Designing a small binder for an Enterococcus universal stress protein

The target is a universal stress protein from Enterococcus, or possibly one domain of it. The binder is a 77-residue miniprotein.

Target sequence: MNRYQNILVAIDGSKNAEKAFYEAVALAKASNGALYLAWIIDEASLSTSSFAVSKILKEEQEKAKMVLENLVSEARNAGIENISQIVEVGDVKDTIAEKIPAEYPIDLIVAGATGKGSLTRKKVGSTIQHIVNHAPCNVLMVK

Starting binder: SPGFSVRPRPDEDGREASPAEVRSALEFALDIVERAIAAGLTDPRRELAVPWKVEIDLSEADDLRELREALRREIRR

A model of the two together, with the target as the first chain:
Amino acid sequence: MNRYQNILVAIDGSKNAEKAFYEAVALAKASNGALYLAWIIDEASLSTSSFAVSKILKEEQEKAKMVLENLVSEARNAGIENISQIVEVGDVKDTIAEKIPAEYPIDLIVAGATGKGSLTRKKVGSTIQHIVNHAPCNVLMVK
Amino acid sequence: SPGFSVRPRPDEDGREASPAEVRSALEFALDIVERAIAAGLTDPRRELAVPWKVEIDLSEADDLRELREALRREIRR
């Protein structure tokens, strides 16, 4: 039962992303696999003011780091030894589906069925559809 | 009910998945269910297994062990 050795989990602070994390922990535990926890700060959602952008970005990066550190601690308490955290600014769907899998040997992507934010929720189908259609590996979407 | 459904995903050509692709998708879904059971999970999960070209919706399952058996039966066909 050692399929899916390198599992990418998309984290955005939402309830569905949290469900996805716990599912991924269970899968990694069963396979003795590695977890890659990725929080992508959507560059389209940053402030329109160049003066404020660096401050807002710093705050978003610190929030992401804090959330991911807590999840890393939970995964380690569950017995997962190989855990990496990734915080990047970029296009969420392209980064999850293409950039990270090109950099790491990801063989499973796990994500919540819906993201956070009203714009993200209003485009749930297209973001999820893009990930499913362009990822080089299987995708598990948690509803 | 079997607790799962199979449907083609939208694609550029509208091409139907081959029998081999459907089998690969069912094996992926079975692997997900077996790993959940091995982890001690008993709650039917609202999950969607989406391998390439095929969508397997597991979200309506009542029981993980029944779902496992249903997937095994379908794979054996």

The site on the target includes a strand from Val139 to Val142, flanked by Asn138 and Lys143. Around it lie helical residues, among them Glu23, Leu27, Val132 and Asn133, and a loop carrying Arg3 and Tyr4.

Every structure and binding outcome here is predicted, not measured. Each variant makes one or more swaps in the parent sequence, meaning the best design so far, and is compared with it. Swapped residues always belong to the binder.

If we introduce lysine in place of Arg9, leucine in place of Ile32 and glutamate in place of Arg46, should we expect improvement? Loop residue Arg9 meets target Val132, helical Ile32 meets target Leu27, and strand residue Arg46 grazes target Met141 to Lys143.

Result: No, expect a large decline. No reliable binding arrangement emerges, so contacts cannot tell us which swap is responsible.

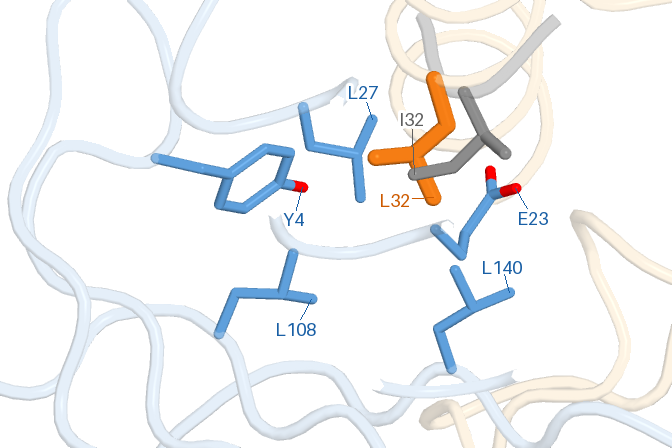
Leucine (orange) in place of Ile32 (gray) is overlaid on the parent's pose, with target residues including Tyr4, Leu27 and Leu140 in blue. The close-ups each come from a single predicted structure, whose polar contacts are dashed; the text goes by what most predictions agree on, which may be fewer bonds.

Does lysine in place of Glu34, with aspartate in place of Glu47, cost us any binding? Helical Glu34 has no lasting target contact, while Glu47, on the binder's second strand, brushes target Leu140 to Lys143.

Result: Yes, much predicted binding is lost, and the binder cannot be placed with confidence. The faint original contacts do not explain so large a loss.

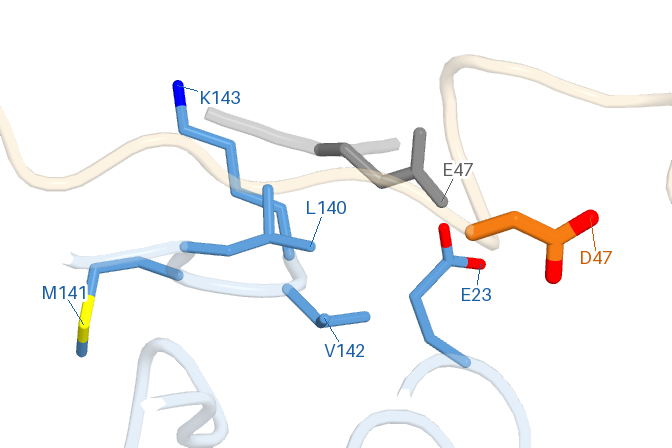
Aspartate in place of Glu47 is overlaid on the parent's pose near target Glu23 and Leu140 to Lys143.

Weaker or stronger: the binder with aspartate in place of Pro51 and asparagine in place of Trp52? In this loop, Pro51 just reaches target Asn138 and Trp52 rests on target Asn133.

Result: Much stronger in the prediction, and this becomes the parent sequence. Asp51 settles against target Asn138, which Asn52 touches lightly. Binder Glu47 now lies against target Glu23, Leu140 and Val142, though binder Ala39 leaves target Ala26. The more polar loop may let the adjoining strand seat better, but neither swap can be credited alone.

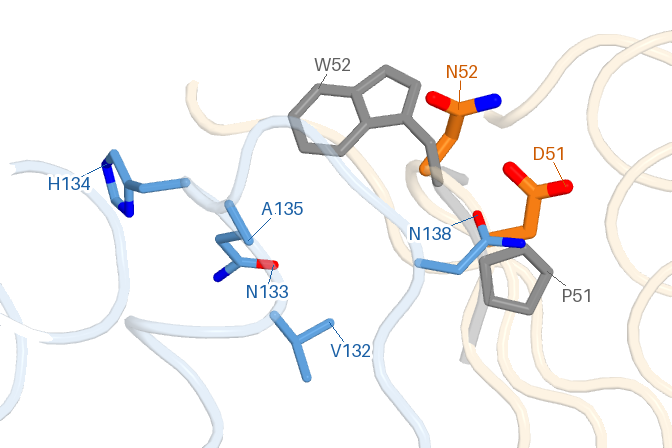
Aspartate in place of Pro51 and asparagine in place of Trp52 appear with target Val132, Asn133 and Asn138.

If we put phenylalanine in place of Leu48, should the binder improve? This strand residue forms a backbone hydrogen bond with target Met141 and lies against both Met141 and Lys143.

Result: No, expect no meaningful change, and the parent sequence stays. Phe48 keeps those contacts, although binder Asp57 loses its salt bridge to target Lys143. Backbone pairing probably matters more here than extra bulk.

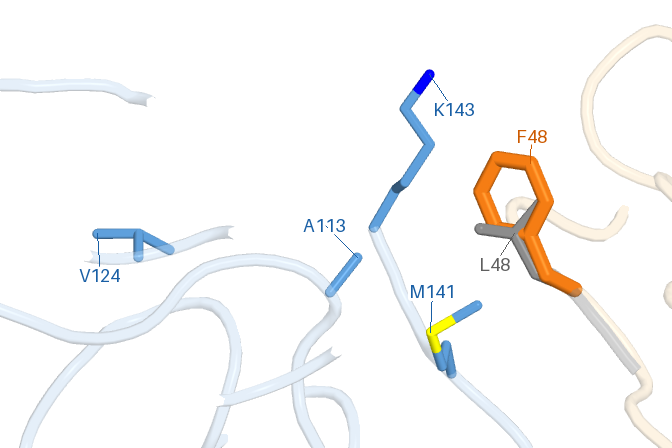
Phenylalanine in place of Leu48 is shown with target Met141 and Lys143.

Do we lose anything with isoleucine in place of Phe28 and glutamine in place of Asp31? Both sit on the binder's first helix. Phe28 nestles among target Tyr4, Leu108, Asn138 and Val139, and Asp31 hydrogen bonds to that same tyrosine.

Result: Yes, predicted binding falls steeply, leaving no dependable pose. Isoleucine may fail to fill the ring's space, though the second swap could contribute.

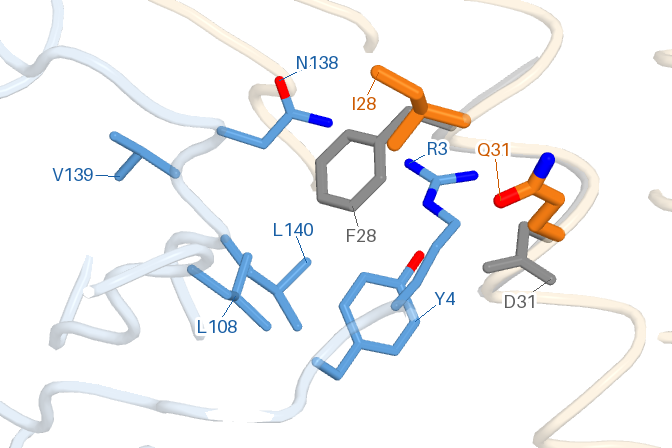
Isoleucine in place of Phe28 and glutamine in place of Asp31 are overlaid on the parent's pose near target Tyr4, Leu108 and Val139.

Is the binder weaker or stronger with glycine in place of Glu55? This residue, on the third strand, only skims target Met141.

Result: Weaker, as modelled. Gly55 makes no lasting contact, and binder Leu48 comes away from target Lys143. Glycine is flexible and poorly suited to strands, so it may loosen the binder's own sheet.

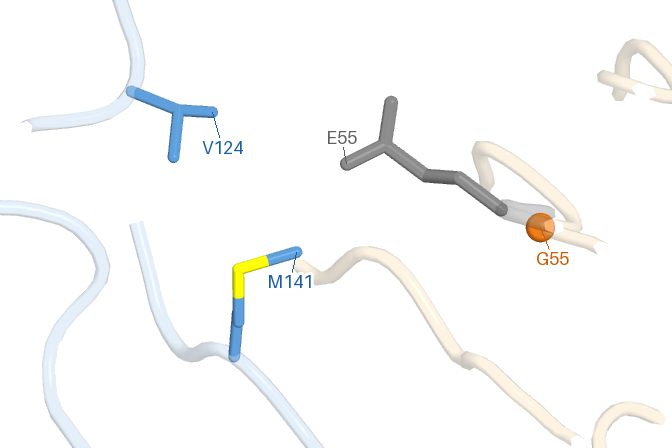
Glycine in place of Glu55 appears with target Val124 and Met141.

Should we expect a gain from phenylalanine in place of Asp31? The helical aspartate both leans on target Tyr4 and hydrogen bonds to it.

Result: No, expect about the same binding, so the swap is not kept. Phe31 touches target Tyr4 without the hydrogen bond. Binder Arg35 leaves that tyrosine, while binder Arg9 gains a hydrogen bond to the backbone of target Val132. The gains and losses may cancel.

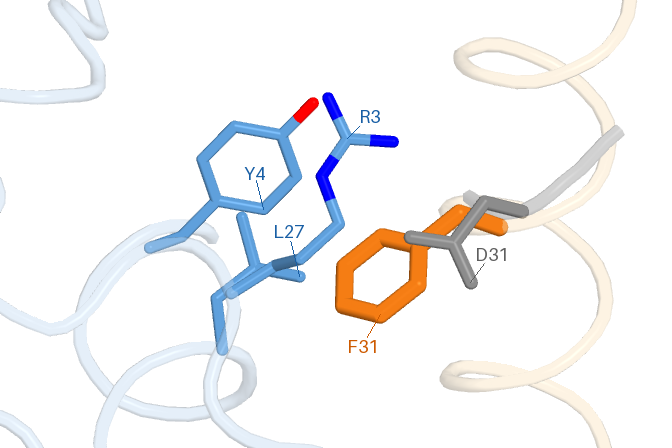
Phenylalanine in place of Asp31 is shown with target Arg3, Tyr4 and Leu27.

Is there a cost to asparagine in place of Arg35, tryptophan in place of Leu48 and leucine in place of Asp51? Helical Arg35 covers target Tyr4 and Leu27, Leu48 pairs with target Met141, and Asp51 meets target Asn138.

Result: Yes, predicted binding is lost. The binder shifts, bringing Asn35 to target Arg3 and Tyr4, and Leu51 to target Ile128, Val132 and Met141. Trp48 hydrogen bonds to target Glu23 and touches Leu140, but its backbone pairing is gone. That loss may contribute, along with binder Phe28 leaving target Tyr4 and Leu108.

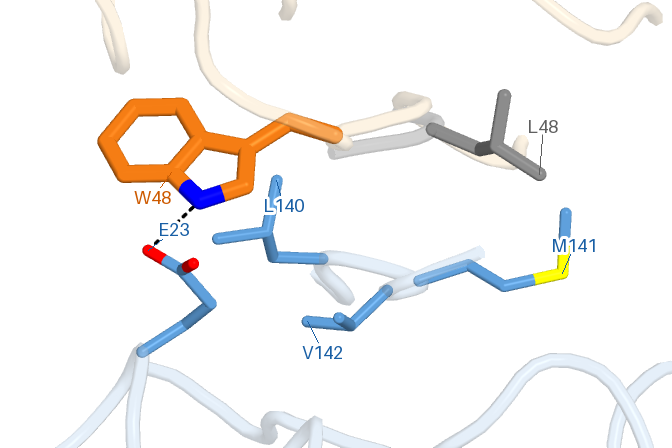
Tryptophan in place of Leu48 appears near target Glu23, Leu140 and Met141, with the parent overlaid on the new pose.

Weaker or stronger: phenylalanine in place of Ile32? From the first helix, the isoleucine reaches target Tyr4, Leu27 and Leu140.

Result: Far weaker, by prediction. Phe32 keeps both leucines but loses the tyrosine. Binder Phe28 leaves target Leu108 and Val139 and picks up Arg3. The larger side chain probably wedges the helix out of its close fit, despite new contacts at target Ala26.

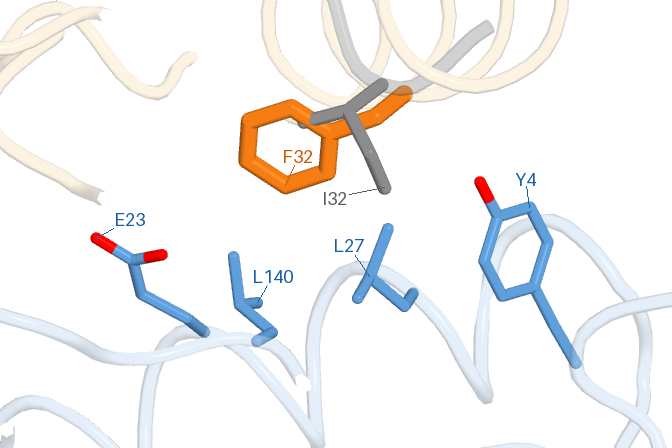
Phenylalanine in place of Ile32 is shown with target Tyr4, Leu27 and Leu140.

Would aspartate in place of Glu12, isoleucine in place of Glu47 and leucine in place of Glu55 improve the binder? Loop residue Glu12 has no steady partner on the target. Glu47 touches target Leu140, Val142 and the like-charged Glu23, and Glu55 grazes target Met141.

Result: No, expect a large decline. The pose moves, Ile47 lands on target Val132, and neither Asp12 nor Leu55 holds a contact. Binder Phe28 leaves target Leu108 and Val139, and binder Arg45 loses its salt bridge to target Glu23. These losses may outweigh any relief of charge repulsion.

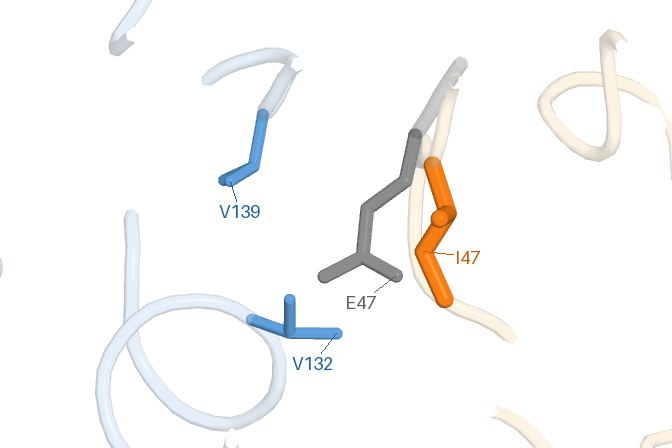
Isoleucine in place of Glu47 appears near target Val132 and Val139, with the parent overlaid on the new pose.

Does binding suffer with asparagine in place of Glu12, leucine in place of Phe28 and methionine in place of Ile32? Glu12 holds no target contact, while the two helix residues together cover the target patch that includes Tyr4, Leu27, Leu108 and Val139.

Result: Yes, a heavy loss is predicted, and the binder's placement is uncertain. Both helix swaps remain hydrophobic, which suggests that shape matters too, although no swap is isolated.

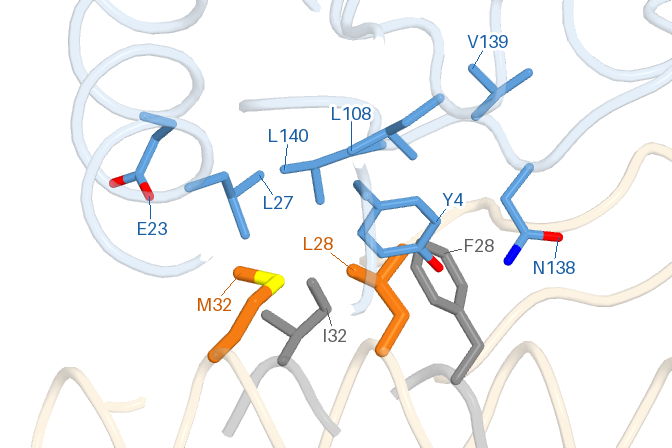
Leucine in place of Phe28 and methionine in place of Ile32 are shown with target Tyr4, Leu27, Leu108 and Val139.

Is binding weaker or stronger with glutamate in place of Phe28, leucine in place of Asp31 and serine in place of Val50? Phe28 and Asp31 share target Tyr4. Strand residue Val50 touches target Val132 and pairs backbones with target Val139.

Result: Much weaker, as computed, with no trustworthy pose. Putting a charge against a largely nonpolar patch is a plausible cause, as is losing the strand-favoring valine.

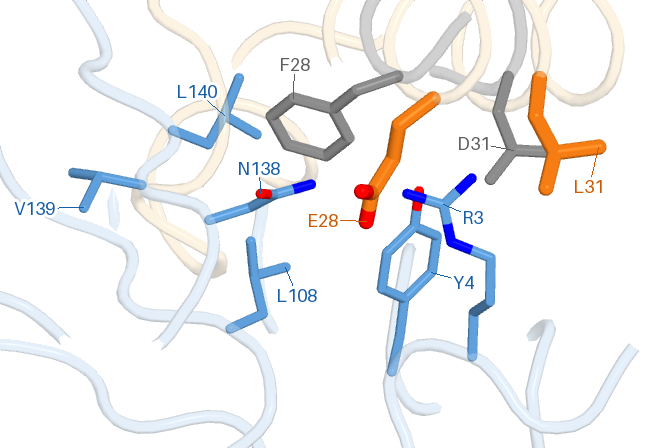
Glutamate in place of Phe28 and leucine in place of Asp31 are overlaid on the parent's pose near target Tyr4, Leu108 and Val139.

If we introduce leucine in place of Arg45, should we expect improvement? This loop arginine forms a salt bridge with target Glu23.

Result: No, expect a decline. Leu45 finds no stable contact, and binder Asp31 no longer rests against target Tyr4. The likely cost is leaving the target's glutamate without its positive partner.

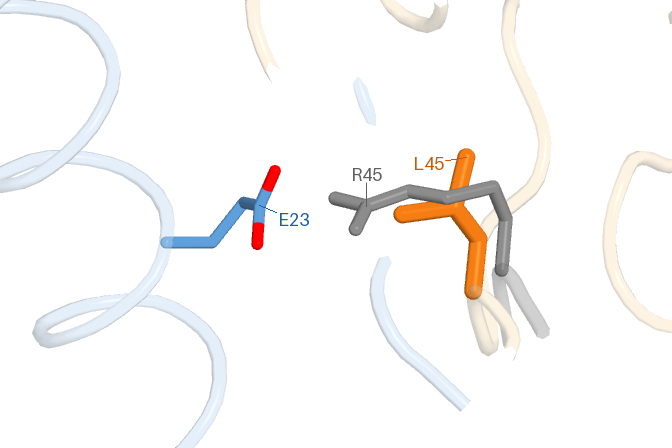
Leucine in place of Arg45 appears with target Glu23.

Do asparagine in place of Phe28 and glutamine in place of Asp57 cost us anything? Phe28 sits among target Tyr4, Leu108, Asn138 and Val139, and Asp57, on the third strand, forms a salt bridge with target Lys143.

Result: Yes, predicted binding drops sharply, and no convincing complex forms. The same bridge disappears harmlessly in the Phe48 variant, so suspicion falls mainly on the missing ring.

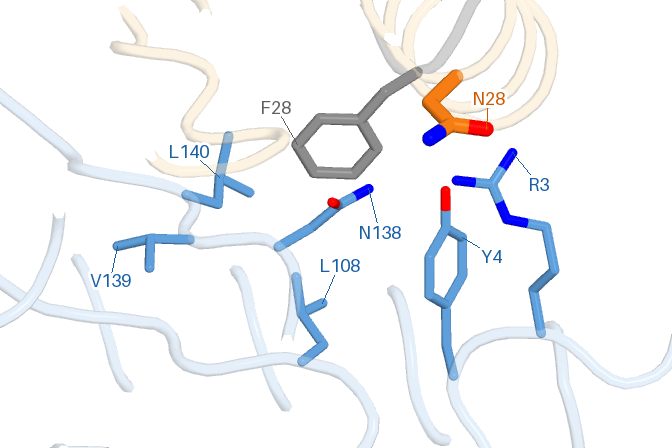
Asparagine in place of Phe28 is overlaid on the parent's pose near target Tyr4, Leu108, Asn138 and Val139.

Weaker or stronger: the binder with tyrosine in place of Asp31? The aspartate's partner, through both packing and a hydrogen bond, is target Tyr4.

Result: Stronger in the prediction, making this the parent sequence. Tyr31 lies against target Arg3 and Tyr4 and hydrogen bonds to the Arg3 backbone, while binder Arg35 leaves target Tyr4. Since phenylalanine here brings no gain, the hydroxyl probably makes the difference.

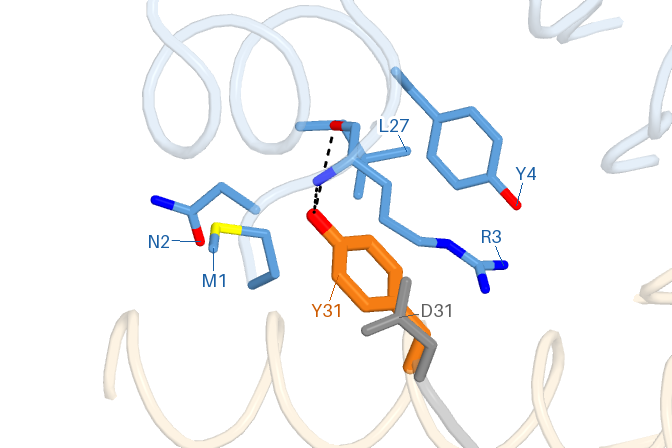
Tyrosine in place of Asp31 is shown with target Arg3, Tyr4 and Leu27.

Should methionine in place of Leu48 improve the binder? The leucine still pairs backbones with target Met141 and touches both it and Lys143.

Result: No, expect no real change, and leucine stays. Met48 keeps the bond and packing with target Met141 but loses target Lys143, as does a hydrogen bond from binder Ser59. This position seems to tolerate several hydrophobic shapes while the pairing survives.

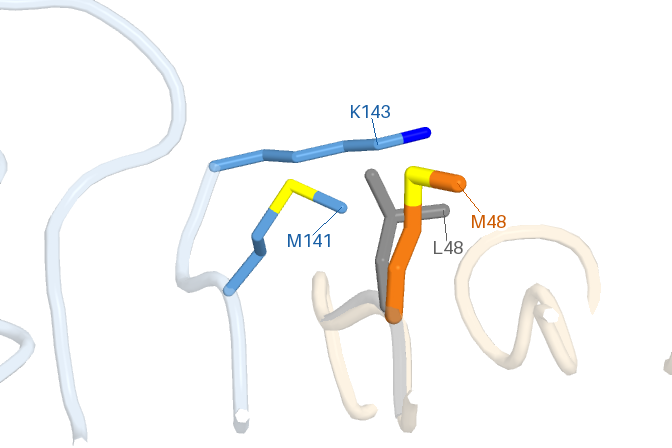
Methionine in place of Leu48 appears with target Met141 and Lys143.

Do we give up binding with tryptophan in place of Phe28, alanine in place of Arg35 and valine in place of Glu47? Phe28 contacts target Tyr4, Leu108, Asn138 and Val139, Arg35 touches target Leu27, and Glu47 lies against target Glu23, Leu140 and Val142.

Result: No, it gains predicted binding and becomes the parent sequence. In a shifted pose, Trp28 meets target Arg3 and Tyr4, Ala35 keeps target Leu27, and Val47 takes over the backbone pairing with target Met141. New hydrogen bonds join binder Arg9 to target Asn133 and binder Tyr31 to target Ser31. Target Glu23 loses its salt bridge with binder Arg45 but has one with binder Arg46. Removing a repelling charge while keeping an aromatic ring may help, though the swaps cannot be judged separately.

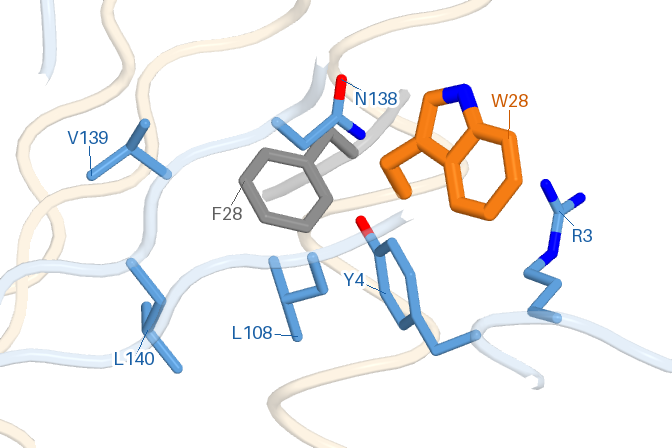
Tryptophan in place of Phe28 is shown with target Arg3, Tyr4, Leu108 and Val139.

Weaker or stronger: glutamate in place of Ala49 with threonine in place of Val50? On the second strand, Ala49 touches target Val132 and pairs backbones with target Val139, while Val50 rests on target Asn138.

Result: Far weaker, as modelled, with no reliable placement. A long, charged side chain may fit poorly against target Val132, though threonine could share the blame.

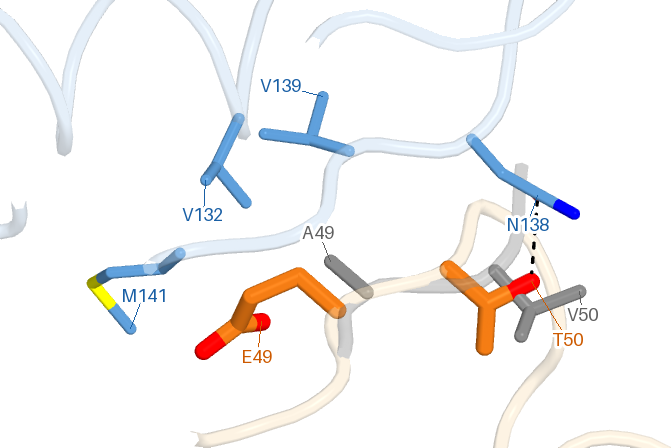
Glutamate in place of Ala49 and threonine in place of Val50 appear with target Val132, Asn138 and Val139.

The best design overall carries forward Trp28, Tyr31, Ala35, Val47, Asp51 and Asn52. It is predicted to bind far better than the starting binder, and its interface is modelled with confidence.

Final binder: SPGFSVRPRPDEDGREASPAEVRSALEWALYIVEAAIAAGLTDPRRVLAVDNKVEIDLSEADDLRELREALRREIRR

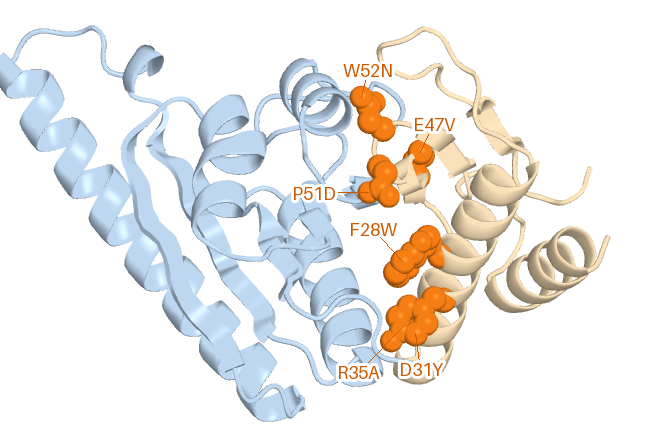
The final complex shows the target in pale blue and the binder in pale orange, with side chains that differ from the start as orange spheres.

The predictions favor a binder that pairs a strand with the target's strand and lays a helix across target Tyr4 and Leu27. On that helix, they favor an aromatic ring at 28, tyrosine at 31 for packing and hydrogen bonding, and isoleucine at 32, with alanine sufficient at 35 in the final pose. Along the binder's strand, they favor uncharged, nonpolar residues from 47 to 50, with Val47 and Ala49 bonding to the backbones of target Met141 and Val139. They also favor a nearby arginine for target Glu23, and small polar residues at binder positions 51 and 52 beside target Asn138 and Asn133.

The predictions argue against a bulky ring at binder position 32, glycine at 55, and depriving target Glu23 of its positive partner. Less certainly, because those swaps come only in combinations, they also argue against a nonaromatic residue at binder position 28 and a negative charge at 49.